# Nanobody design review: a putative Salmonella enterica transcriptional regulator

Target, a putative transcriptional regulator from Salmonella enterica: MSEGFRNELEALAAPSREHRRLEAGVMKALLVQLCDGHYLSVAVMEILLGRKAQSIRQNYLKPMVDSKQLKLAFPNKPNSPKQGYTLS

Starting nanobody, numbered sequentially along the chain: DVQLVESGGGLVQPGGSLRLSCAASGDILRLLTLGWYRQAPGKQRELVATIDYVLTTNYADSVKGRFTISRDNAKNTVYLQMNSLRPEDTAVYYCNAGRRISVGVYRDYWGQGTLVTVSS

Computed backbone of the complex, before any changes:
């Protein structure tokens, strides 16, 4: 990940790190912005958002994949440790 | 590409209200910012209001307290509620959206405009 790419993602995710609570629709919009045009792992999202990976998966990633807003890098291996998420 | 289509313009008396709508093609959540600009005859186009992906709003001083921008992500639509309209609000109102299409590369999209006339 280039320094410019990381800096841009960090700026986009800053509201999640700066506020204890964000409205669920705001979190969804933020994740759409982070995942637009590339794959991100939940491990990277945990760092960017300042939130636990399990919470991100359960509250947002799974519902967004189920509704086809996001797609998986490895759809046949949903629990892959290399899994990534991008916009459908 | 993103297509933006405005509606809701018309003729209204001073003190009246109008609600403008801007329908976006595709998923509005992919848009970093959405906003309204206006251009009166013989004047430069000016910012009216913006709303970003985390719902932060910004307004021109001339419309604060009278206009409200909002977005409905389920309908892929942004709105401008205009209250207490004045003749100086007469203009063509344009919807604008900004999208980050790759690292450091941003693109703006514009609607065709909708005319608002505030007159007796």
């Amino acid at each position: 990940m280039s320094e410019g790419f990381r800096n841009e993602l960090e700026a986009l995710a800053a509201p999640s790190r700066e506020h204890r609570r964000l409205e669920a629709g705001v979190m969804k919009a933020l994740l759409v912005q982070l995942c637009d045009g590339h794959y991100l792992s939940v491990a990277v999202m945990e760092i960017l958002l300042g939130r636990k990976a399990q919470s991100i998966r359960q509250n947002y990633l799974k519902p967004m994949v189920d509704s086809k807003q996001l797609k998986l890098a490895f759809p046949n291996k949903p629990n892959s440790p290399k899994q990534g998420y991008t916009l459908s | 590409d993103v297509q933006l289509v405005e509606s809701g313009g018309g003729l209204v008396q001073p003190g009246g209200s109008l609600r403008l709508s801007c329908a976006a093609s595709g998923d509005i959540l992919r848009l970093l910012t959405l906003g309204w600009y206006r251009q009166a005859p013989g004047k430069q186009r000016e910012l009216v209001a913006t709303i970003d992906y985390v719902l932060t709003t910004n307004y021109a001083d001339s419309v604060k307290g009278r206009f409200t921008i909002s977005r409905d992500n389920a309908k892929n639509t942004v709105y401008l509620q205009m209250n207490s309209l004045r003749p100086e609000d007469t203009a063509v109102y344009y919807c604008n959206a900004g999208r980050r299409i790759s690292v450091g590369v941003y693109r703006d999209y514009w609607g065709q405009g909708t005319l608002v006339t505030v007159s007796s």

All structures and binding effects described here were predicted by computation, not measured in a laboratory.

## 1. Ile101Leu + Val105Ile

For Ile101Leu + Val105Ile, predicted binding was far lower than for the starting design, which remained the template (the best design so far). Neither CDR3 position touched the target steadily, before or after. Yet in CDR1, Asp27 lost its hydrogen bond to target Gln69, and Leu29 lost contact with target Lys28. These conservative mutations may have acted indirectly, through loop shape.

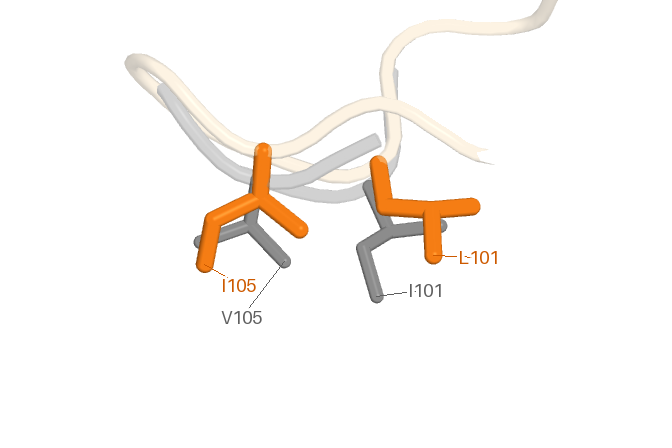
Ile101Leu + Val105Ile, with old side chains gray and new ones orange; target residues, blue in the close-ups, are too distant to appear here. The close-ups each come from a single predicted structure, whose polar contacts are dashed; the text follows the consensus of the predictions, so the two can differ.

## 2. Leu32Lys + Val105Thr

Judged against the template, the Leu32Lys + Val105Thr variant's predicted hold was firmer, and it became the new template. In CDR1, Leu32 had rested against target Gln33, whereas Lys32 lay against target Leu12, plausibly using its long hydrocarbon stem. Thr105 made no steady contact, while binder Arg100 gained a hydrogen bond to the backbone of target Asp36. This step alone could not apportion the credit.

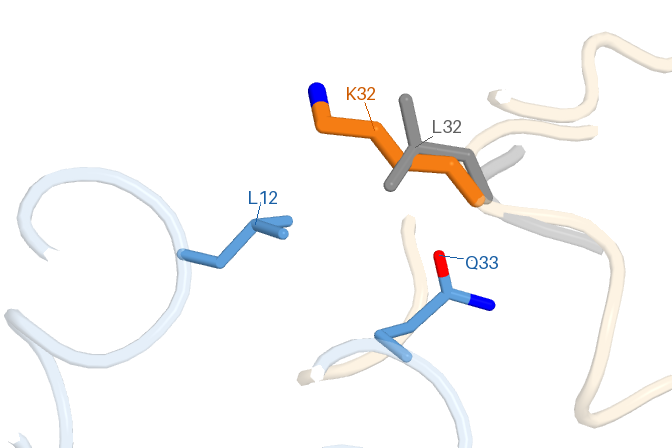
Leu32Lys with target Leu12 and Gln33.

## 3. Arg30Leu + Ser102Arg

Arg30Leu + Ser102Arg was a probable impairment to predicted binding and was dropped. Leu30 kept CDR1's backbone hydrogen bond to target Gln33, but gave up arginine's salt bridge with target Asp36 and its packing against target Leu87. In CDR3, Ser102 had grazed target Glu8, and Arg102 found no steady partner despite its complementary charge. Either mutation could have been responsible.

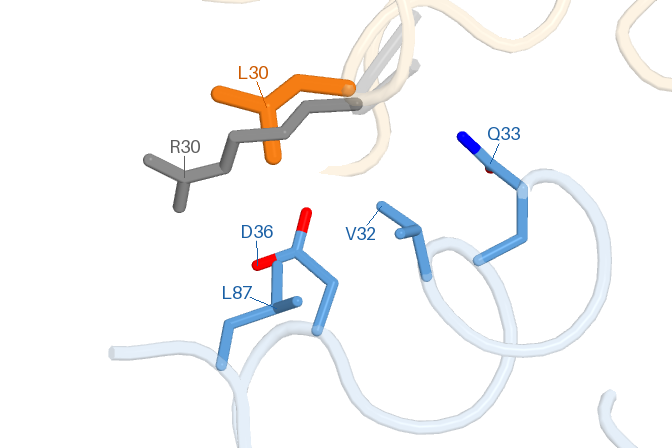
Arg30Leu with target Val32, Gln33, Asp36 and Leu87.

## 4. Lys32Tyr

Versus the template, Lys32Tyr was predicted to bind far worse. Lysine had packed against target Leu12, but with tyrosine the binder could not be placed reliably. A broad, rigid ring may not fit where a slender chain did, so Lys32 stayed.

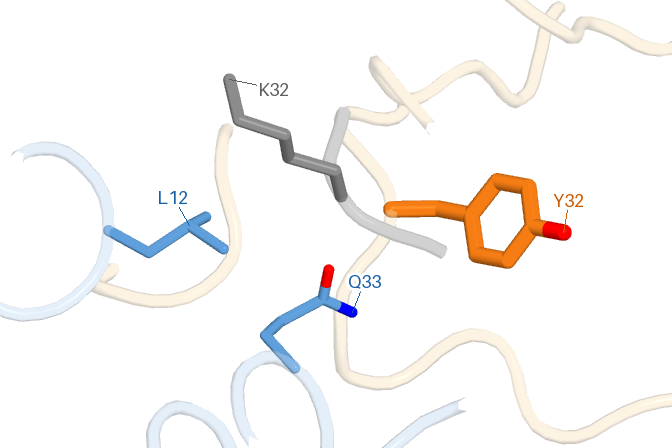
Lys32Tyr laid onto the template's pose, with target Leu12 and Gln33.

## 5. Leu31Ser + Arg100Ala

For Leu31Ser + Arg100Ala, computed binding was far lower, and the pair was discarded. Leu31 in CDR1 had only brushed target Gln33. Arg100 in CDR3 had packed against target Glu8 and Leu12 and hydrogen-bonded to the backbone of Gln33 and Asp36. Alanine has neither that reach nor those donors, making it the likelier cause, but the variant's pose was uncertain and serine may have contributed.

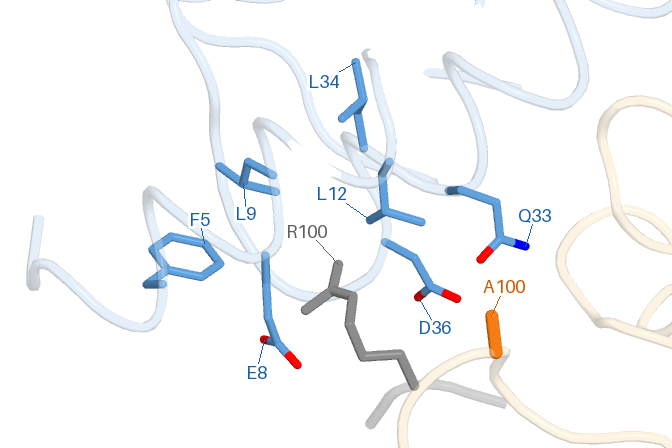
Arg100Ala laid onto the template's pose, with target residues including Glu8, Leu12, Gln33 and Asp36.

## 6. Arg30Ile

Judged against the template, the Arg30Ile variant's modelled hold was neither firmer nor looser, so the template stood. Like leucine in step 3, isoleucine kept the backbone bond to target Gln33 and lost the contacts with target Asp36 and Leu87. The salt bridge therefore seemed dispensable, perhaps because binder Arg99 also paired with Asp36.

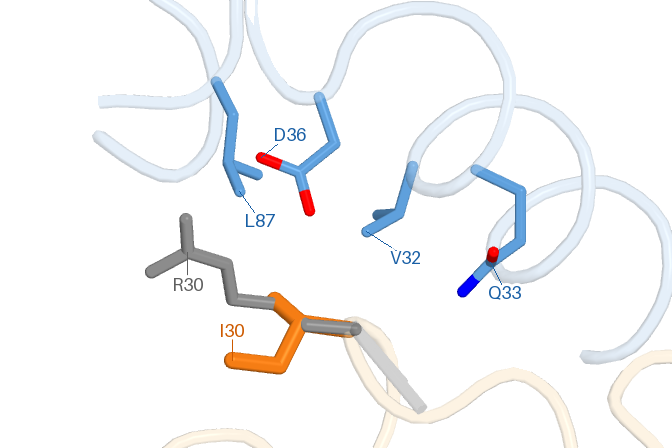
Arg30Ile with target Val32, Gln33, Asp36 and Leu87.

## 7. Arg99Gly + Ser102Tyr

Arg99Gly + Ser102Tyr probably impaired binding, by a large predicted margin, and was rejected. Glycine removed the salt bridge from CDR3 to target Asp36, and Tyr102 lost serine's glancing contact with target Glu8. The backbone of binder Gly104 also stopped hydrogen-bonding to Glu8. Lost charge pairing, a disturbed loop or both could explain the result.

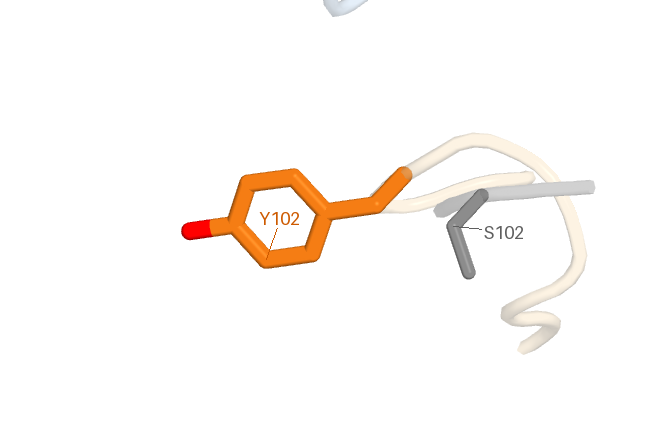
Ser102Tyr, with no target residue near enough to be drawn.

## 8. Lys32Leu

Versus the template, Lys32Leu was expected to bind far worse, and lysine was retained. The restored leucine left target Leu12 and returned to target Gln33. Because Thr105 remained, this reversal isolated position 32 and supported lysine's part in the step 2 gain. Reach appeared to matter more here than hydrophobicity, though charge may also have helped.

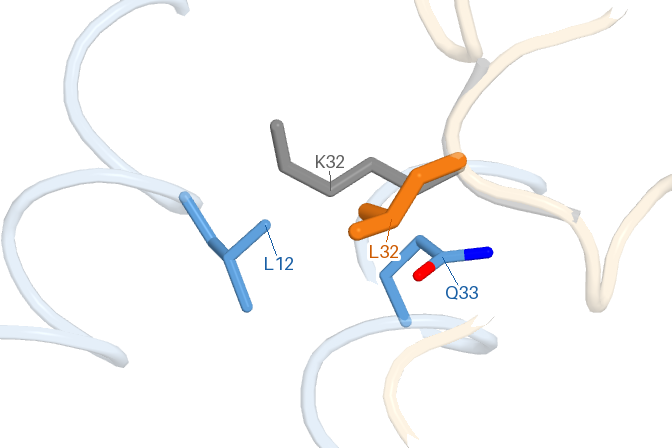
Lys32Leu with target Leu12 and Gln33.

## 9. Leu31Asn + Tyr53Arg

For Leu31Asn + Tyr53Arg, predicted binding was far lower, and the template was unchanged. Tyr53 in CDR2 had packed against the target's helical residues Leu12, Leu30 and Gln33 while hydrogen-bonding to the Leu12 backbone. A charged arginine would probably suit that leucine-lined patch poorly. However, no dependable pose emerged, and making Leu31 polar could also have hurt, despite its slight contact with target Gln33.

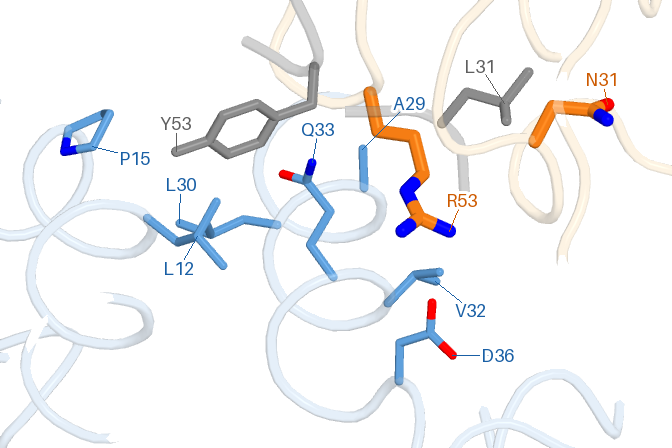
Leu31Asn + Tyr53Arg with target residues including Leu12, Leu30 and Gln33.

## 10. Leu31Phe

Judged against the template, the Leu31Phe variant's computed hold was about the same, and it was not adopted. Phenylalanine skimmed target Gln33 just as leucine had. The position evidently had room for a larger hydrophobic group, but the ring found no new partner.

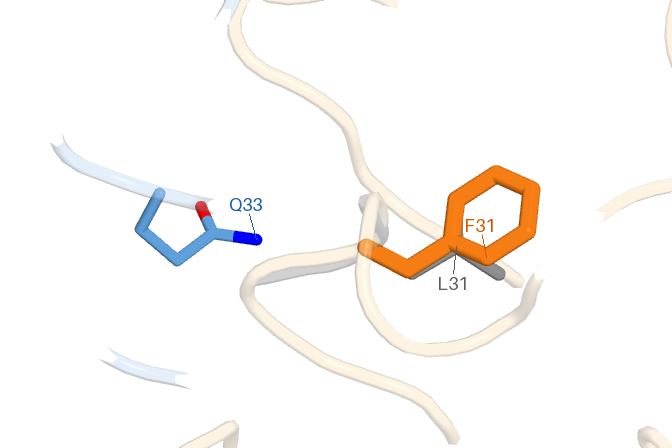
Leu31Phe with target Gln33.

## 11. Arg30Ile + Ser102Gly

Arg30Ile + Ser102Gly was a probable improvement in predicted binding and became the template. Ile30 again kept only the backbone bond to target Gln33, Gly102 barely reached target Glu8, and binder Arg100 lost its bond to the target's Asp36 backbone. Since Arg30Ile alone had been neutral, the gain pointed to glycine, at least alongside Ile30. The contacts did not explain it, though glycine may have eased the turn of CDR3.

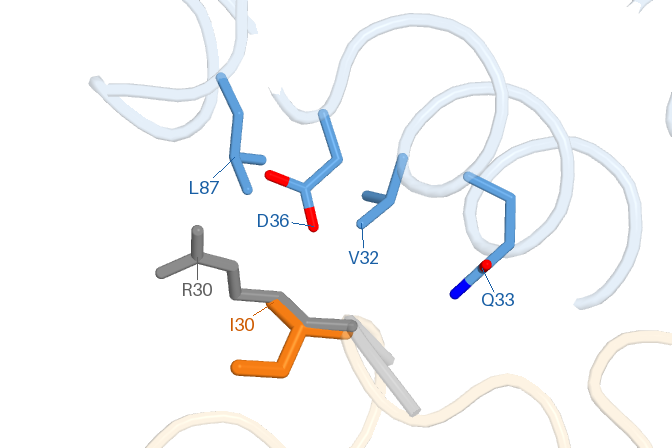
Arg30Ile with target Val32, Gln33, Asp36 and Leu87.

## 12. Tyr53Phe + Arg100Lys

Versus the template, Tyr53Phe + Arg100Lys was predicted to bind far worse and was set aside. Phenylalanine lacks the hydroxyl that presumably bonded to the target's Leu12 backbone. Lysine keeps the charge but not the flat guanidinium of Arg100, which had formed a salt bridge with target Glu8 while packing against Glu8 and Leu12. Without a trustworthy pose, it was unclear which loss mattered.

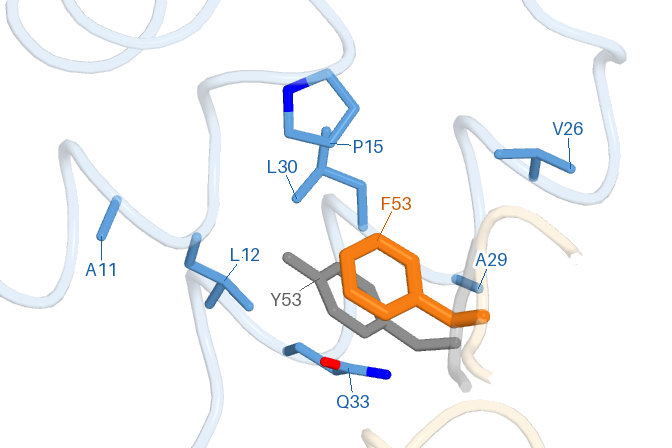
Tyr53Phe with target residues including Leu12, Leu30 and Gln33.

## 13. Leu31Phe

For Leu31Phe, now on the template carrying Ile30 and Gly102, modelled binding was higher, and the mutation was carried forward. The ring still only grazed target Gln33, so contacts did not account for the gain. It may have supported CDR1 better in these new surroundings. The contrast with step 10 suggested that a neutral mutation can be worth retesting after its neighbours change.

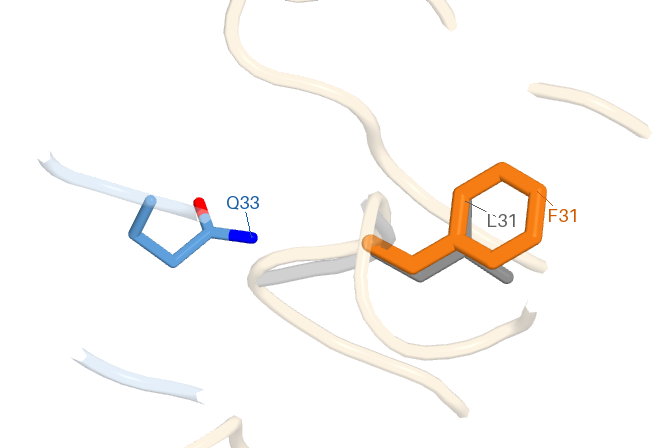
Leu31Phe with target Gln33.

## 14. Ile30Arg + Lys32Arg

Judged against the template, the Ile30Arg + Lys32Arg variant's predicted hold was far looser, and neither mutation was kept. Arg30 recovered the salt bridge with target Asp36 and the packing against Leu87, and Arg32 still touched target Leu12. Binder Arg100, however, lost its contact with Leu12 and its bond to the target's Gln33 backbone. The bulkier head of Arg32 may have crowded it, although the mutations were not separated.

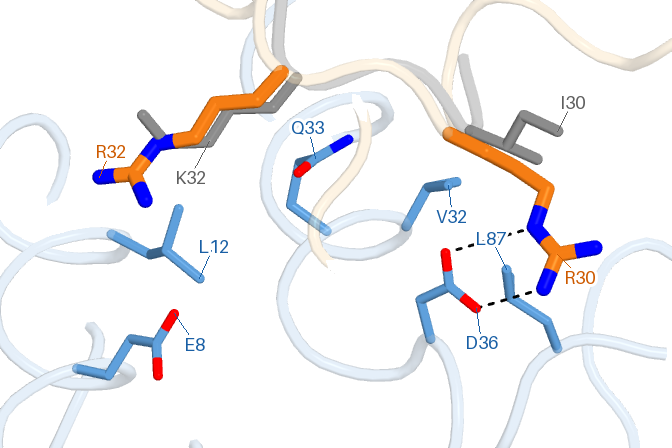
Ile30Arg + Lys32Arg with target residues including Leu12, Gln33, Asp36 and Leu87.

## 15. Lys32Leu + Gly102Ser

Lys32Leu + Gly102Ser was a probable large impairment to computed binding and was dropped. Leu32 again traded target Leu12 for Gln33, while Ser102, like glycine, hardly touched target Glu8. Step 8 suggested that losing lysine could be enough, leaving serine's share unknown.

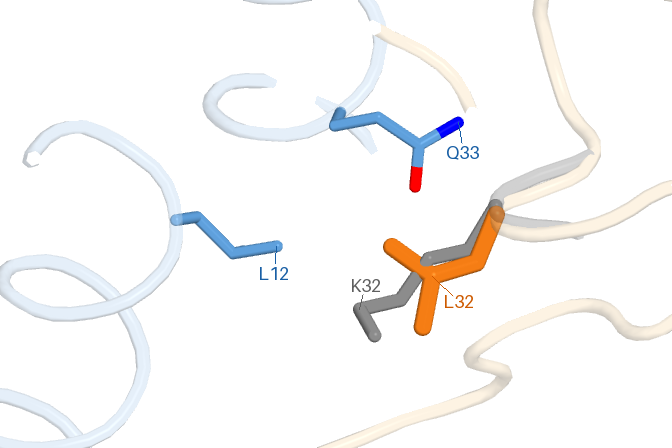
Lys32Leu with target Leu12 and Gln33.

## 16. Lys32Phe + Arg100Phe

Versus the template, Lys32Phe + Arg100Phe was expected to bind far worse, and both original residues stayed. Each had packed against target Leu12, but the aromatic variant had no convincing placement. Phenylalanine cannot reproduce Arg100's salt bridge to target Glu8 or its hydrogen bond to the Gln33 backbone, and a ring at position 32 had already fared badly in step 4.

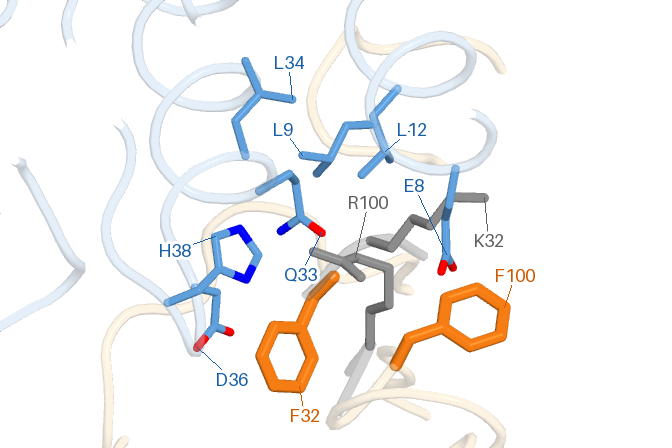
Lys32Phe + Arg100Phe laid onto the template's pose, with target residues including Glu8, Leu12 and Gln33.

## 17. Leu29Ser

For Leu29Ser, predicted binding was far lower, so leucine remained. Serine preserved the backbone bond to target Gln33 but lost the packing against Lys28, Ala29 and Val32 on the target's helix. Hydrogen bonds from binder Asp27 to target Gln69 and from binder Tyr106 to target Glu8 also disappeared. This single mutation suggested that Leu29 was a hydrophobic anchor that steadied the wider interface.

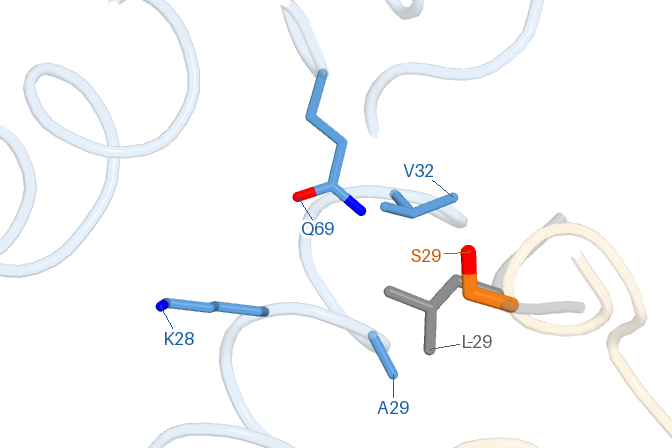
Leu29Ser with target Lys28, Ala29, Val32 and Gln69.

## 18. Leu29Met + Val54Ala

Judged against the template, the Leu29Met + Val54Ala variant's modelled hold was looser, and it was not retained. Methionine kept leucine's contacts, while in CDR2 the shorter Ala54 kept target Pro15 but lost Val26. Binder Phe31 gained a backbone bond to target Gln33, and binder Asp27 lost its bond to target Gln69. Thinner packing at position 54 or a subtle CDR1 shift could have caused the decline.

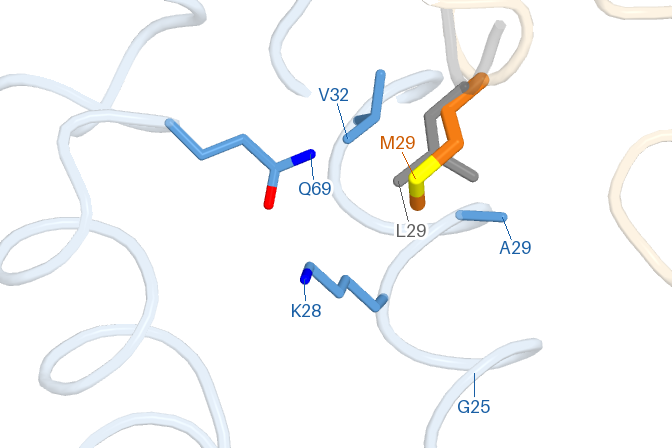
Leu29Met with target residues including Lys28, Ala29, Val32 and Gln69.

## 19. Asp27Ile + Leu29Ala

Asp27Ile + Leu29Ala probably impaired binding severely in the prediction and was rejected. Isoleucine's side chain cannot replace aspartate's hydrogen bond to target Gln69, and alanine is likely too short to cover target Lys28, Ala29 and Val32. The result agreed with step 17, but the pose was unreliable and Asp27's own contribution remained unresolved.

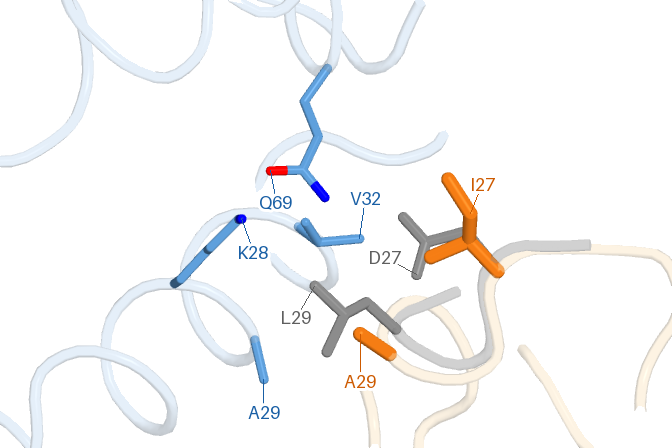
Asp27Ile + Leu29Ala laid onto the template's pose, with target Lys28, Ala29, Val32 and Gln69.

## The final design and what the target wants

The best design came from step 13 and carried Arg30Ile + Leu31Phe + Leu32Lys + Ser102Gly + Val105Thr. It was predicted to bind far better than the start, with a confidently modelled interface.

Final nanobody: DVQLVESGGGLVQPGGSLRLSCAASGDILIFKTLGWYRQAPGKQRELVATIDYVLTTNYADSVKGRFTISRDNAKNTVYLQMNSLRPEDTAVYYCNAGRRIGVGTYRDYWGQGTLVTVSS

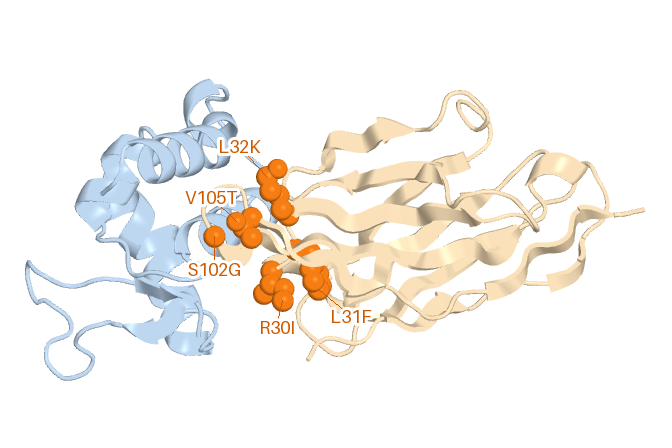
The whole final complex, with the target pale blue, the binder pale orange and the side chains that differ from the start as orange spheres.

The predictions favored a binder that surrounded target Leu12 with Lys32, Tyr53 and Arg100, and set a sizeable hydrophobic side chain, Leu29, against target Lys28, Ala29 and Val32. Single mutations supported Lys32 and Leu29 directly. Tyr53 and Arg100 were changed only in pairs, but every such pair lost a reliable pose, which argued for keeping both the hydroxyl-bearing ring and the guanidinium.

Around that core, the favored design met target Glu8 with Arg100, Tyr106 and the Gly104 backbone, target Asp36 with Arg99, and target Gln69 with Asp27. The backbone of binder Leu29 and Ile30 bonded to target Gln33. Binder Val54 and Leu55 covered target Val26, with Val54 also on Pro15, and binder Val103 lay against target Gly4 and Phe5. Ile30, Phe31 and Gly102 were favored together, possibly for their effect on loop shape.

The predictions weighed against leucine or aromatic rings at binder position 32, small residues at 29 and, less certainly, bulky residues at 102. They also discouraged adding a salt bridge at the expense of Arg100's contacts, or assuming that CDR3 positions away from the target were free to change.